The target is the YjbR protein from Actinomycetes.

Target sequence: MITADDVRRVAMALPRTEEKIVRDRVTFRVGRIVYIGISPDETSMGFAFPKEERPALIAAEPEKFHMPRPSDERYNWVRVWLGAIDETEMRELVEDAWRMVVPKRLHSLPGRHATP

Starting minibinder sequence: MSREERVRVALAFADAVHRRVPESDEFAYLRRELYKGGEAYLRGEISKREFLEYVDDVKDFFEVLDDKGKVKVQENEELKRLYAKFLKLLQ

Predicted complex (target, then binder):
């Protein structure tokens, strides 16, 4: 089962990522833009994702993905149950979310997430 | 350059981007944070370096929007002029 520590390890390897805890929520951000947010009970992970594609993602795999809170629906954001994914999928979701919030010039930087 | 001028230059660019991409709630959030940082900077509550972190946030996400074609700086003379002044804040 994917834990908050598993997510932290992947996110903190990405350029410009900072961790911030907000009201018991572990978040990862670039500057002031959060791209990963873990629920307080650590069962769900929010991640940056195009909101126009969100309905299709949820419809395709409703056992994995779910809507964000109503206050977050206006943002490019969706949530996944951490118990429904493995490390490979978690890594892909985190890295893709990061790509949404950083300029393209950073997307191909060598090697950071291969370092301990 | 004075504190007032730095804030004016930063906000003018952020406002121009927001007018062109009002649907970007992420950029709108960064613009509101820039207003707050500008006020704190004018009151002497944060340093120039701390203020420029707000400016950098706006720059980075503008580049994301430009990468996606949501705003085309090269096709807008007003935006070009404002962006050139904006970039000088970071030099």
């Amino acid at each position: 089962m994917i834990t908050a520590d598993d997510v932290r390890r992947v996110a903190m390897a990405l350029p410009r990522t900072e961790e911030k805890i907000v009201r018991d929520r572990v978040t990862f951000r670039v500057g002031r833009i959060v791209y990963i947010g873990i629920s307080p009970d650590e069962t769900s992970m929010g991640f940056a994702f195009p909101k126009e594609e969100r309905p299709a993602l949820i419809a395709a795999e409703p056992e994995k993905f779910h809507m964000p809170r109503p206050s977050d629906e206006r943002y490019n954001w969706v949530r996944v149950w951490l118990g429904a994914i493995d490390e490979t999928e978690m890594r892909e979701l985190v890295e893709d979310a990061w790509r949404m919030v950083v300029p393209k010039r950073l997307h191909s930087l060598p090697g950071r997430h291969a370092t301990p | 350059m004075s504190r007032e001028e730095r804030v004016r230059v930063a906000l003018a660019f952020a406002d121009a981007v927001h007018r062109r991409v009002p649907e970007s709630d992420e950029f709108a959030y960064l613009r509101r944070e820039l207003y707050k940082g500008g006020e704190a900077y004018l009151r002497g509550e944060i340093s120039k370096r701390e203020f420029l972190e707000y400016v950098d946030d706006v720059k980075d996400f503008f580049e994301v929007l430009d990468d996606k074609g949501k705003v085309k700086v090269q096709e807008n003379e007003e935006l070009k002029r404002l962006y050139a002044k904006f970039l000088k804040l970071l030099q």

All structures and binding changes described here are computational predictions, not experimental observations.

The binder swap F62->V ranks better than the starting design and becomes the current lead. Neither side chain at this helix 3 position keeps a steady contact with the target, and nearby binder D60 loses its contacts with target P103 and R105. The contacts do not explain the gain.

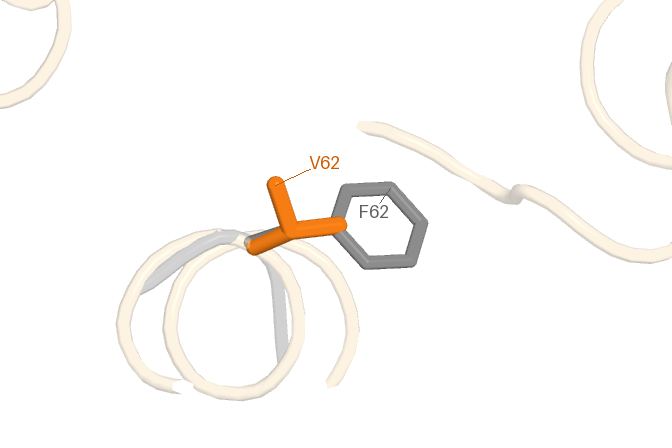
F62->V, with the old side chain gray and the new one orange; target residues, blue in close-ups, are too distant to appear here. Throughout, dashed lines are the polar contacts of just the one model drawn; a bond that most other predictions lack is treated as absent in the text.

With D25->Y/E26->G in helix 2, predicted binding is far weaker. Y25 still lies against target R74 and Y75 but lacks the aspartate's salt bridge to target K51. Glycine gives up E26's hydrogen bonds to target N76 and its packing against Y75 and N76, and only grazes target I33. It may also loosen the helix, though this variant cannot separate the two swaps.

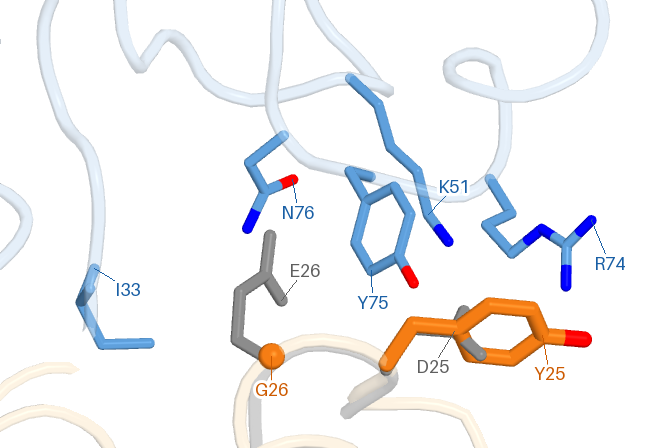
D25->Y/E26->G beside target I33, K51, R74, Y75 and N76.

D60->P scores far below the current lead. D60 forms a salt bridge with target R16, whereas the proline variant cannot be placed reliably on the target. Proline lacks the backbone NH that a helix uses for hydrogen bonding, so distortion of helix 3 is a plausible cause.

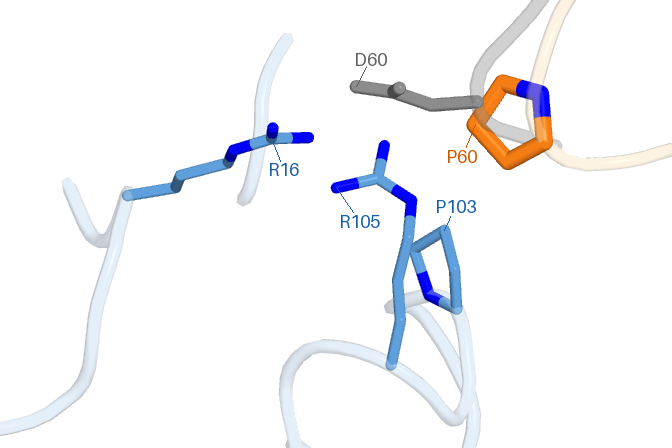
D60->P laid onto the earlier design's pose, near target R16, P103 and R105.

The variant D67->Y, further along helix 3, ranks far worse. The ring rests against target K104 and H107, but the aspartate's hydrogen bond to the K104 backbone is gone. Binder V64 and D57 also lose some packing, although D60 gains contact with target P103. The missing bond and the added bulk may both matter.

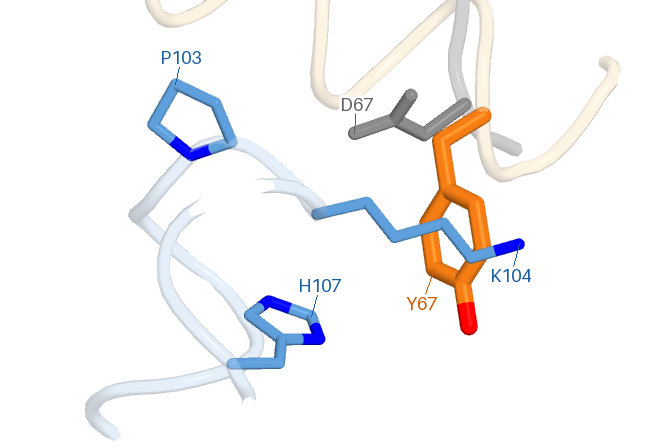
D67->Y with target P103, K104 and H107.

E26->D is predicted to diminish binding sharply. Aspartate keeps the charge but is one methylene shorter, and it settles against target I33, losing the packing with target Y75 and N76 and the hydrogen bonds to N76. Negative charge seems insufficient without glutamate's reach.

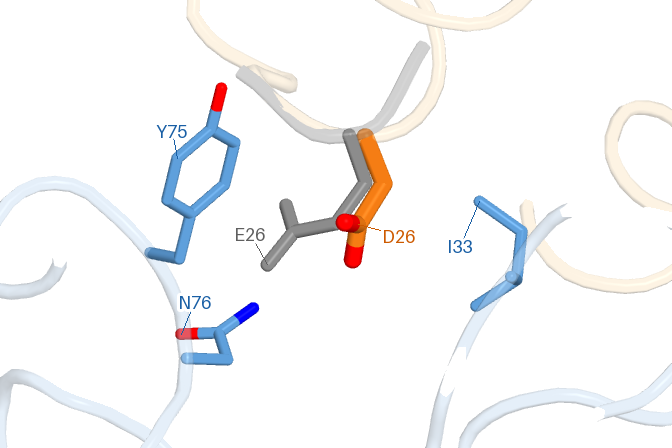
E26->D with target I33, Y75 and N76.

V64->W ranks far below the current lead. Valine on helix 3 nestles against target V101, V102 and P103, while the tryptophan variant yields no dependable bound arrangement. The indole is probably too large for this closely fitting nonpolar patch.

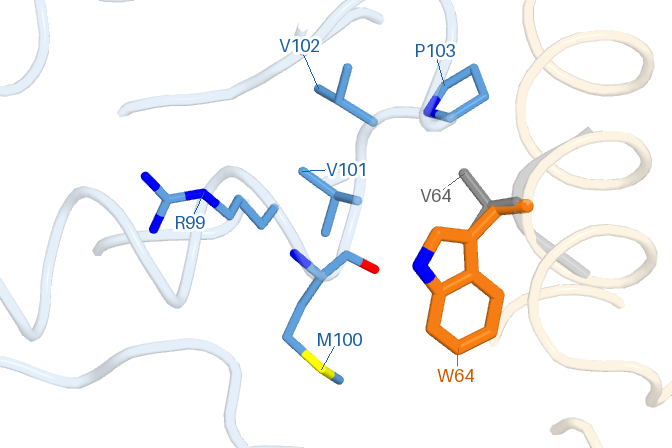
V64->W beside the target stretch from R99 to P103.

Predicted binding is much weaker with E26->N. Like aspartate, asparagine touches target I33 in place of Y75 and N76. Its amide can form hydrogen bonds in principle but makes none to N76, again suggesting that the side chain is too short.

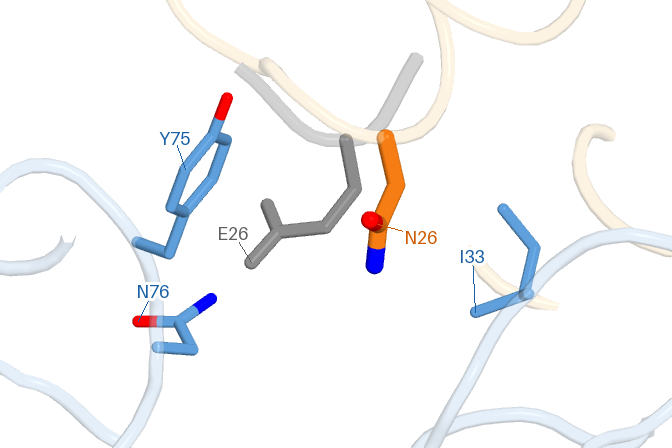
E26->N near target I33, Y75 and N76.

E26->Y scores far below the current lead. Tyrosine reaches target N76, hydrogen-bonds to its backbone and also lies against target I33 and V101. However, it loses the bond to the N76 side chain and the packing with target Y75. Length and extra nonpolar contact apparently cannot replace the way glutamate's carboxylate fits this loop.

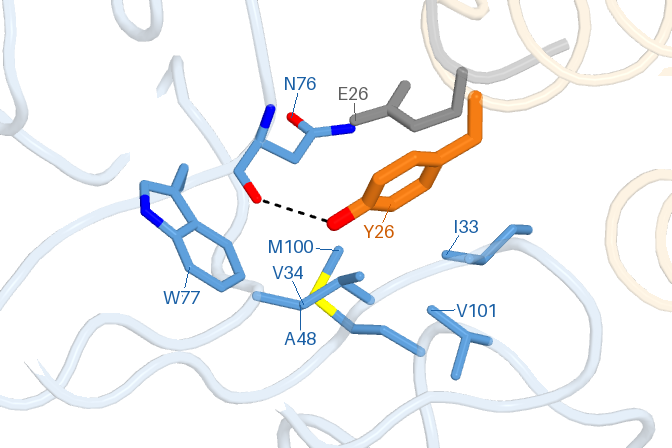
E26->Y among target residues including I33, N76, W77 and V101.

D57->E in helix 3 ranks worse. The longer acid keeps the salt bridge and packing with target R32 and adds a hydrogen bond to its backbone, while binder D60 regains a salt bridge to target R105. Contact with target G31 is lost. The compact aspartate may suit this loop better, even though the variant adds polar contacts.

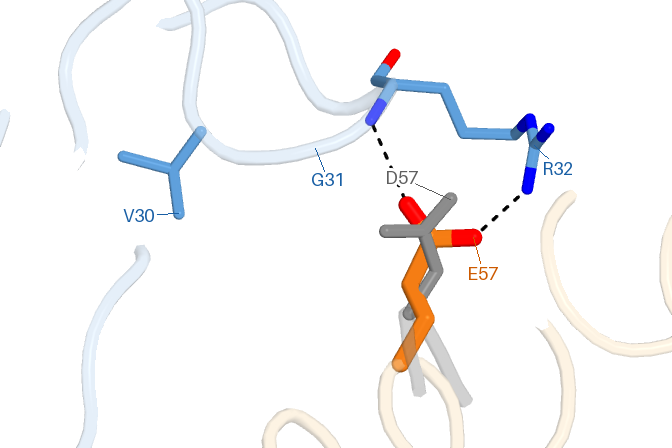
D57->E against target V30, G31 and R32.

D25->A is predicted to boost binding and joins F62->V in the current lead. Alanine preserves the packing against target R74 and Y75 without the salt bridge to target K51, so that bridge appears dispensable. Alanine favors helices and removes a charge that could be costly to shield from water, and either effect might contribute. This also casts suspicion on E26->G in the earlier double swap, although Y25 is untested alone.

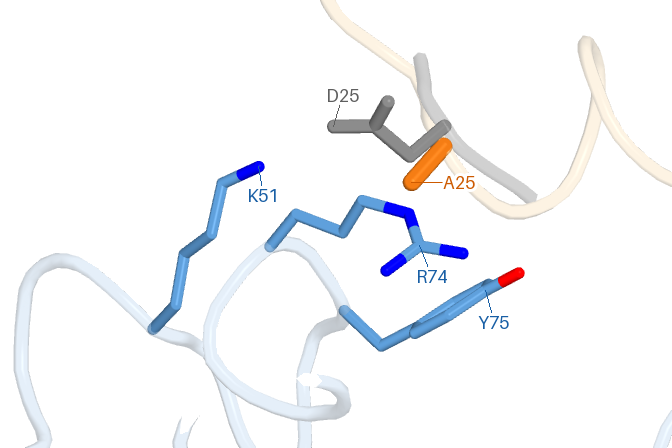
D25->A with target K51, R74 and Y75.

E26->L ranks far worse than the updated lead. Leucine meets target I33 but has no polar tip to bond with target N76, and it leaves Y75 as well. Binder F61 picks up contact with I33, while binder Y29 loses target R32. Hydrophobic contact again looks like a poor substitute for glutamate's hydrogen bonds.

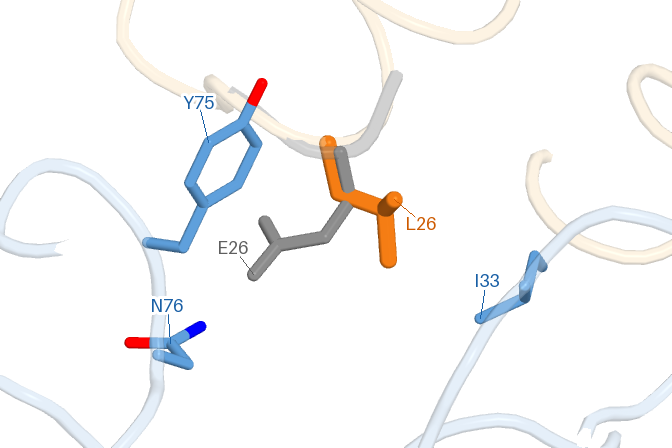
E26->L beside target I33, Y75 and N76.

The helix 3 pair Y54->H/D60->L scores above the current lead, and both swaps are carried forward. Histidine retains tyrosine's hydrogen bond and packing with target R32. Leucine trades the salt bridge to target R16 for nonpolar contact with target P103. Elsewhere, binder E33 loses its salt bridge to R32, and binder K68 loses a hydrogen bond to the target M100 backbone. Leucine against the proline ring could account for the gain, but neither swap is isolated.

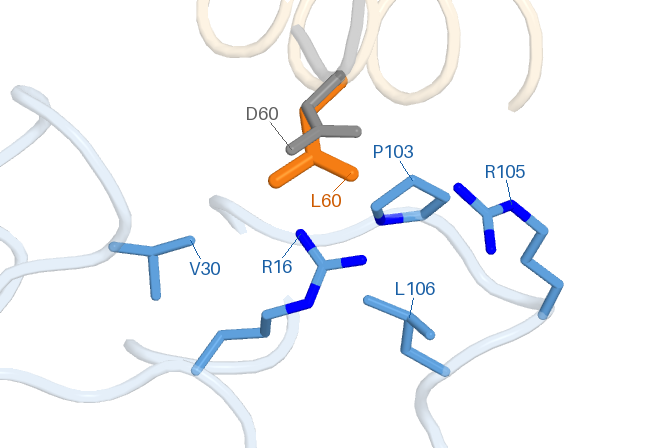
D60->L with target R16, V30, P103, R105 and L106.

For L30->H/K68->E, predicted binding is far weaker. Binder position 68 only brushes target M100 with either charge. In helix 2, H30 keeps leucine's contact with target I33 and also meets target R32, while binder Y29 and E33 lose their packing against that arginine. The disturbance seems centered on position 30, though either swap could contribute.

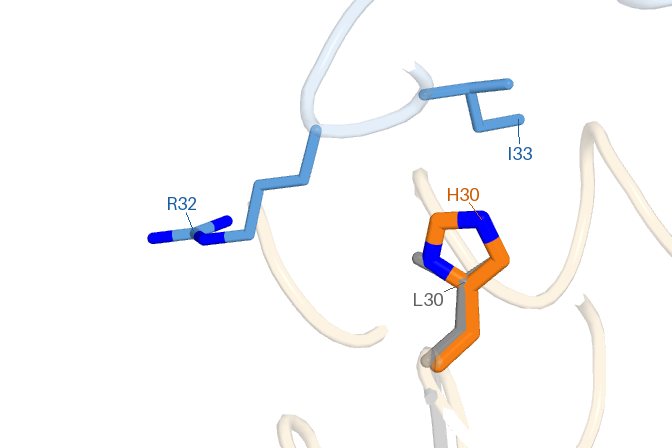
L30->H with target R32 and I33.

D67->L ranks worse than the current lead. Leucine stays against target K104 but cannot hydrogen-bond to its backbone. Tyrosine loses the same bond at this position, so the two variants together suggest that aspartate's polar contact matters more than a larger packing surface.

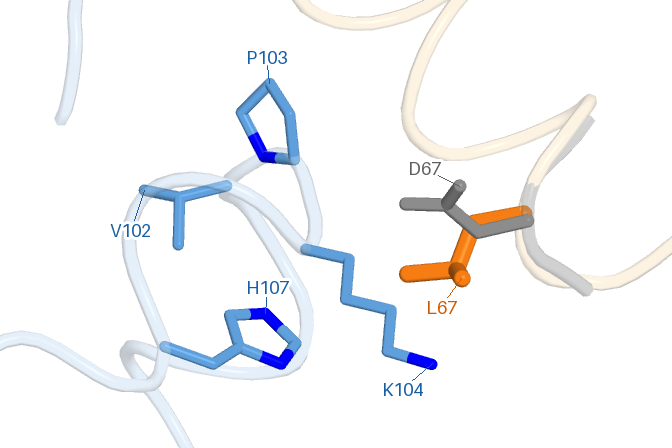
D67->L near target V102, P103, K104 and H107.

H54->Y/K68->L scores about level with the current lead, and neither swap is kept. Tyrosine engages target R32 as histidine does, and binder E33 recovers its salt bridge to that residue. L68 has no lasting contact, where lysine skims target M100. Unless the two effects cancel, position 54 accepts either ring, which points indirectly to D60->L as the source of the earlier gain.

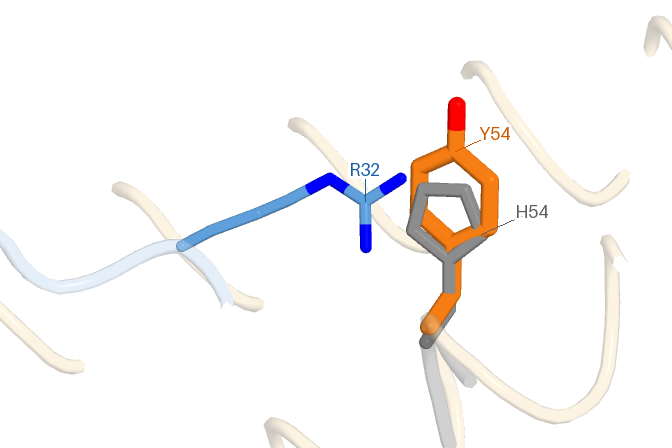
H54->Y beside target R32.

E63->D leaves predicted binding essentially unchanged, so the current lead keeps E63. Both acids sit against target P103 and form a salt bridge with target R105. Unlike position 26, this helix 3 site appears to tolerate shortening because its partners remain within reach.

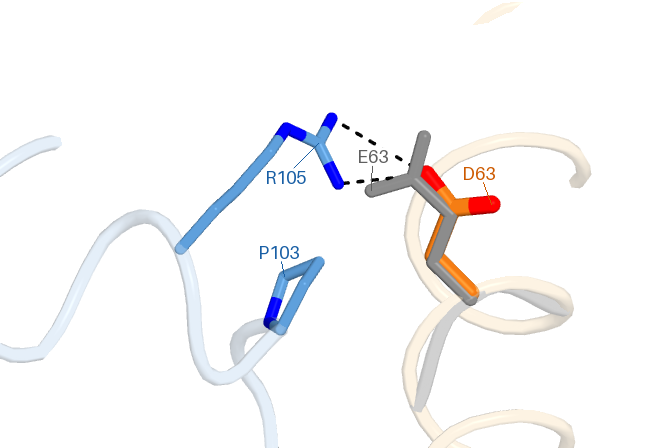
E63->D with target P103 and R105.

L30->H on its own ranks far worse. Histidine still touches target I33, but binder Y29 and E33 lose their packing against target R32, and binder H54 loses its hydrogen bond to it. This swap is therefore enough for a large loss without K68->E. A polar ring probably fits poorly against the isoleucine and unsettles the residues around the neighboring arginine.

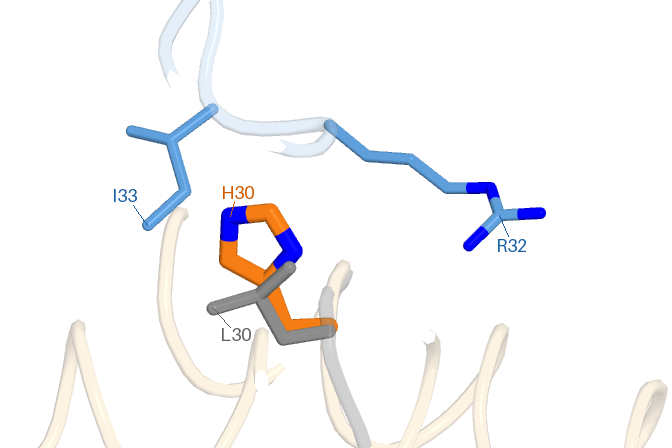
The single swap L30->H beside target R32 and I33.

The best design overall carries D25->A/Y54->H/D60->L/F62->V. It ranks far better than the start, and its interface is predicted with confidence.

Final sequence: MSREERVRVALAFADAVHRRVPESAEFAYLRRELYKGGEAYLRGEISKREFLEHVDDVKLFVEVLDDKGKVKVQENEELKRLYAKFLKLLQ

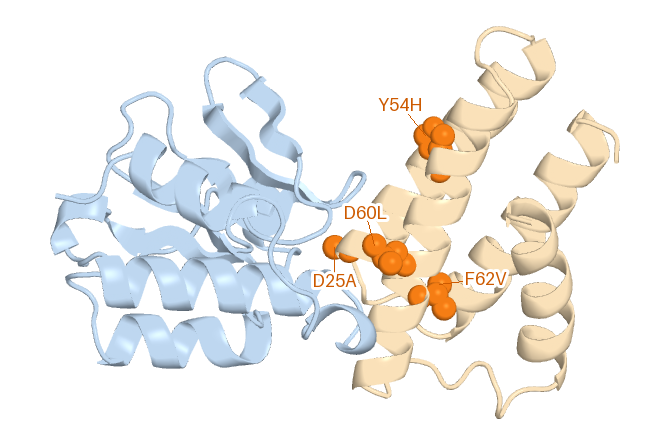
The final complex, with the target pale blue, the binder pale orange and the side chains that differ from the start as orange spheres.

Against this target, the predictions favor a binder whose helices 2 and 3 combine well-placed acids with aliphatic packing. On helix 2, they call for glutamate at 26 to hydrogen-bond with target N76, and leucine at 30 against target I33. Alanine is preferred to aspartate at 25, beside target R74 and Y75.

On helix 3, they favor aspartate at 57 and either histidine or tyrosine at 54 to hold target R32, alongside Y29 and E33 from helix 2. Binder L60 and V64 cover the target's nonpolar V101 to P103 stretch, though the evidence for L60 is indirect. Either acid serves at 63 opposite target R105, and aspartate at 67 bonds to the target K104 backbone. Valine is preferred to phenylalanine at 62, despite making no steady target contact.

The predictions argue against replacing E26, even with a close relative, and against histidine at 30, a longer acid at 57, proline at 60, a bulky ring at 64, or a side chain at 67 that gives up the backbone hydrogen bond.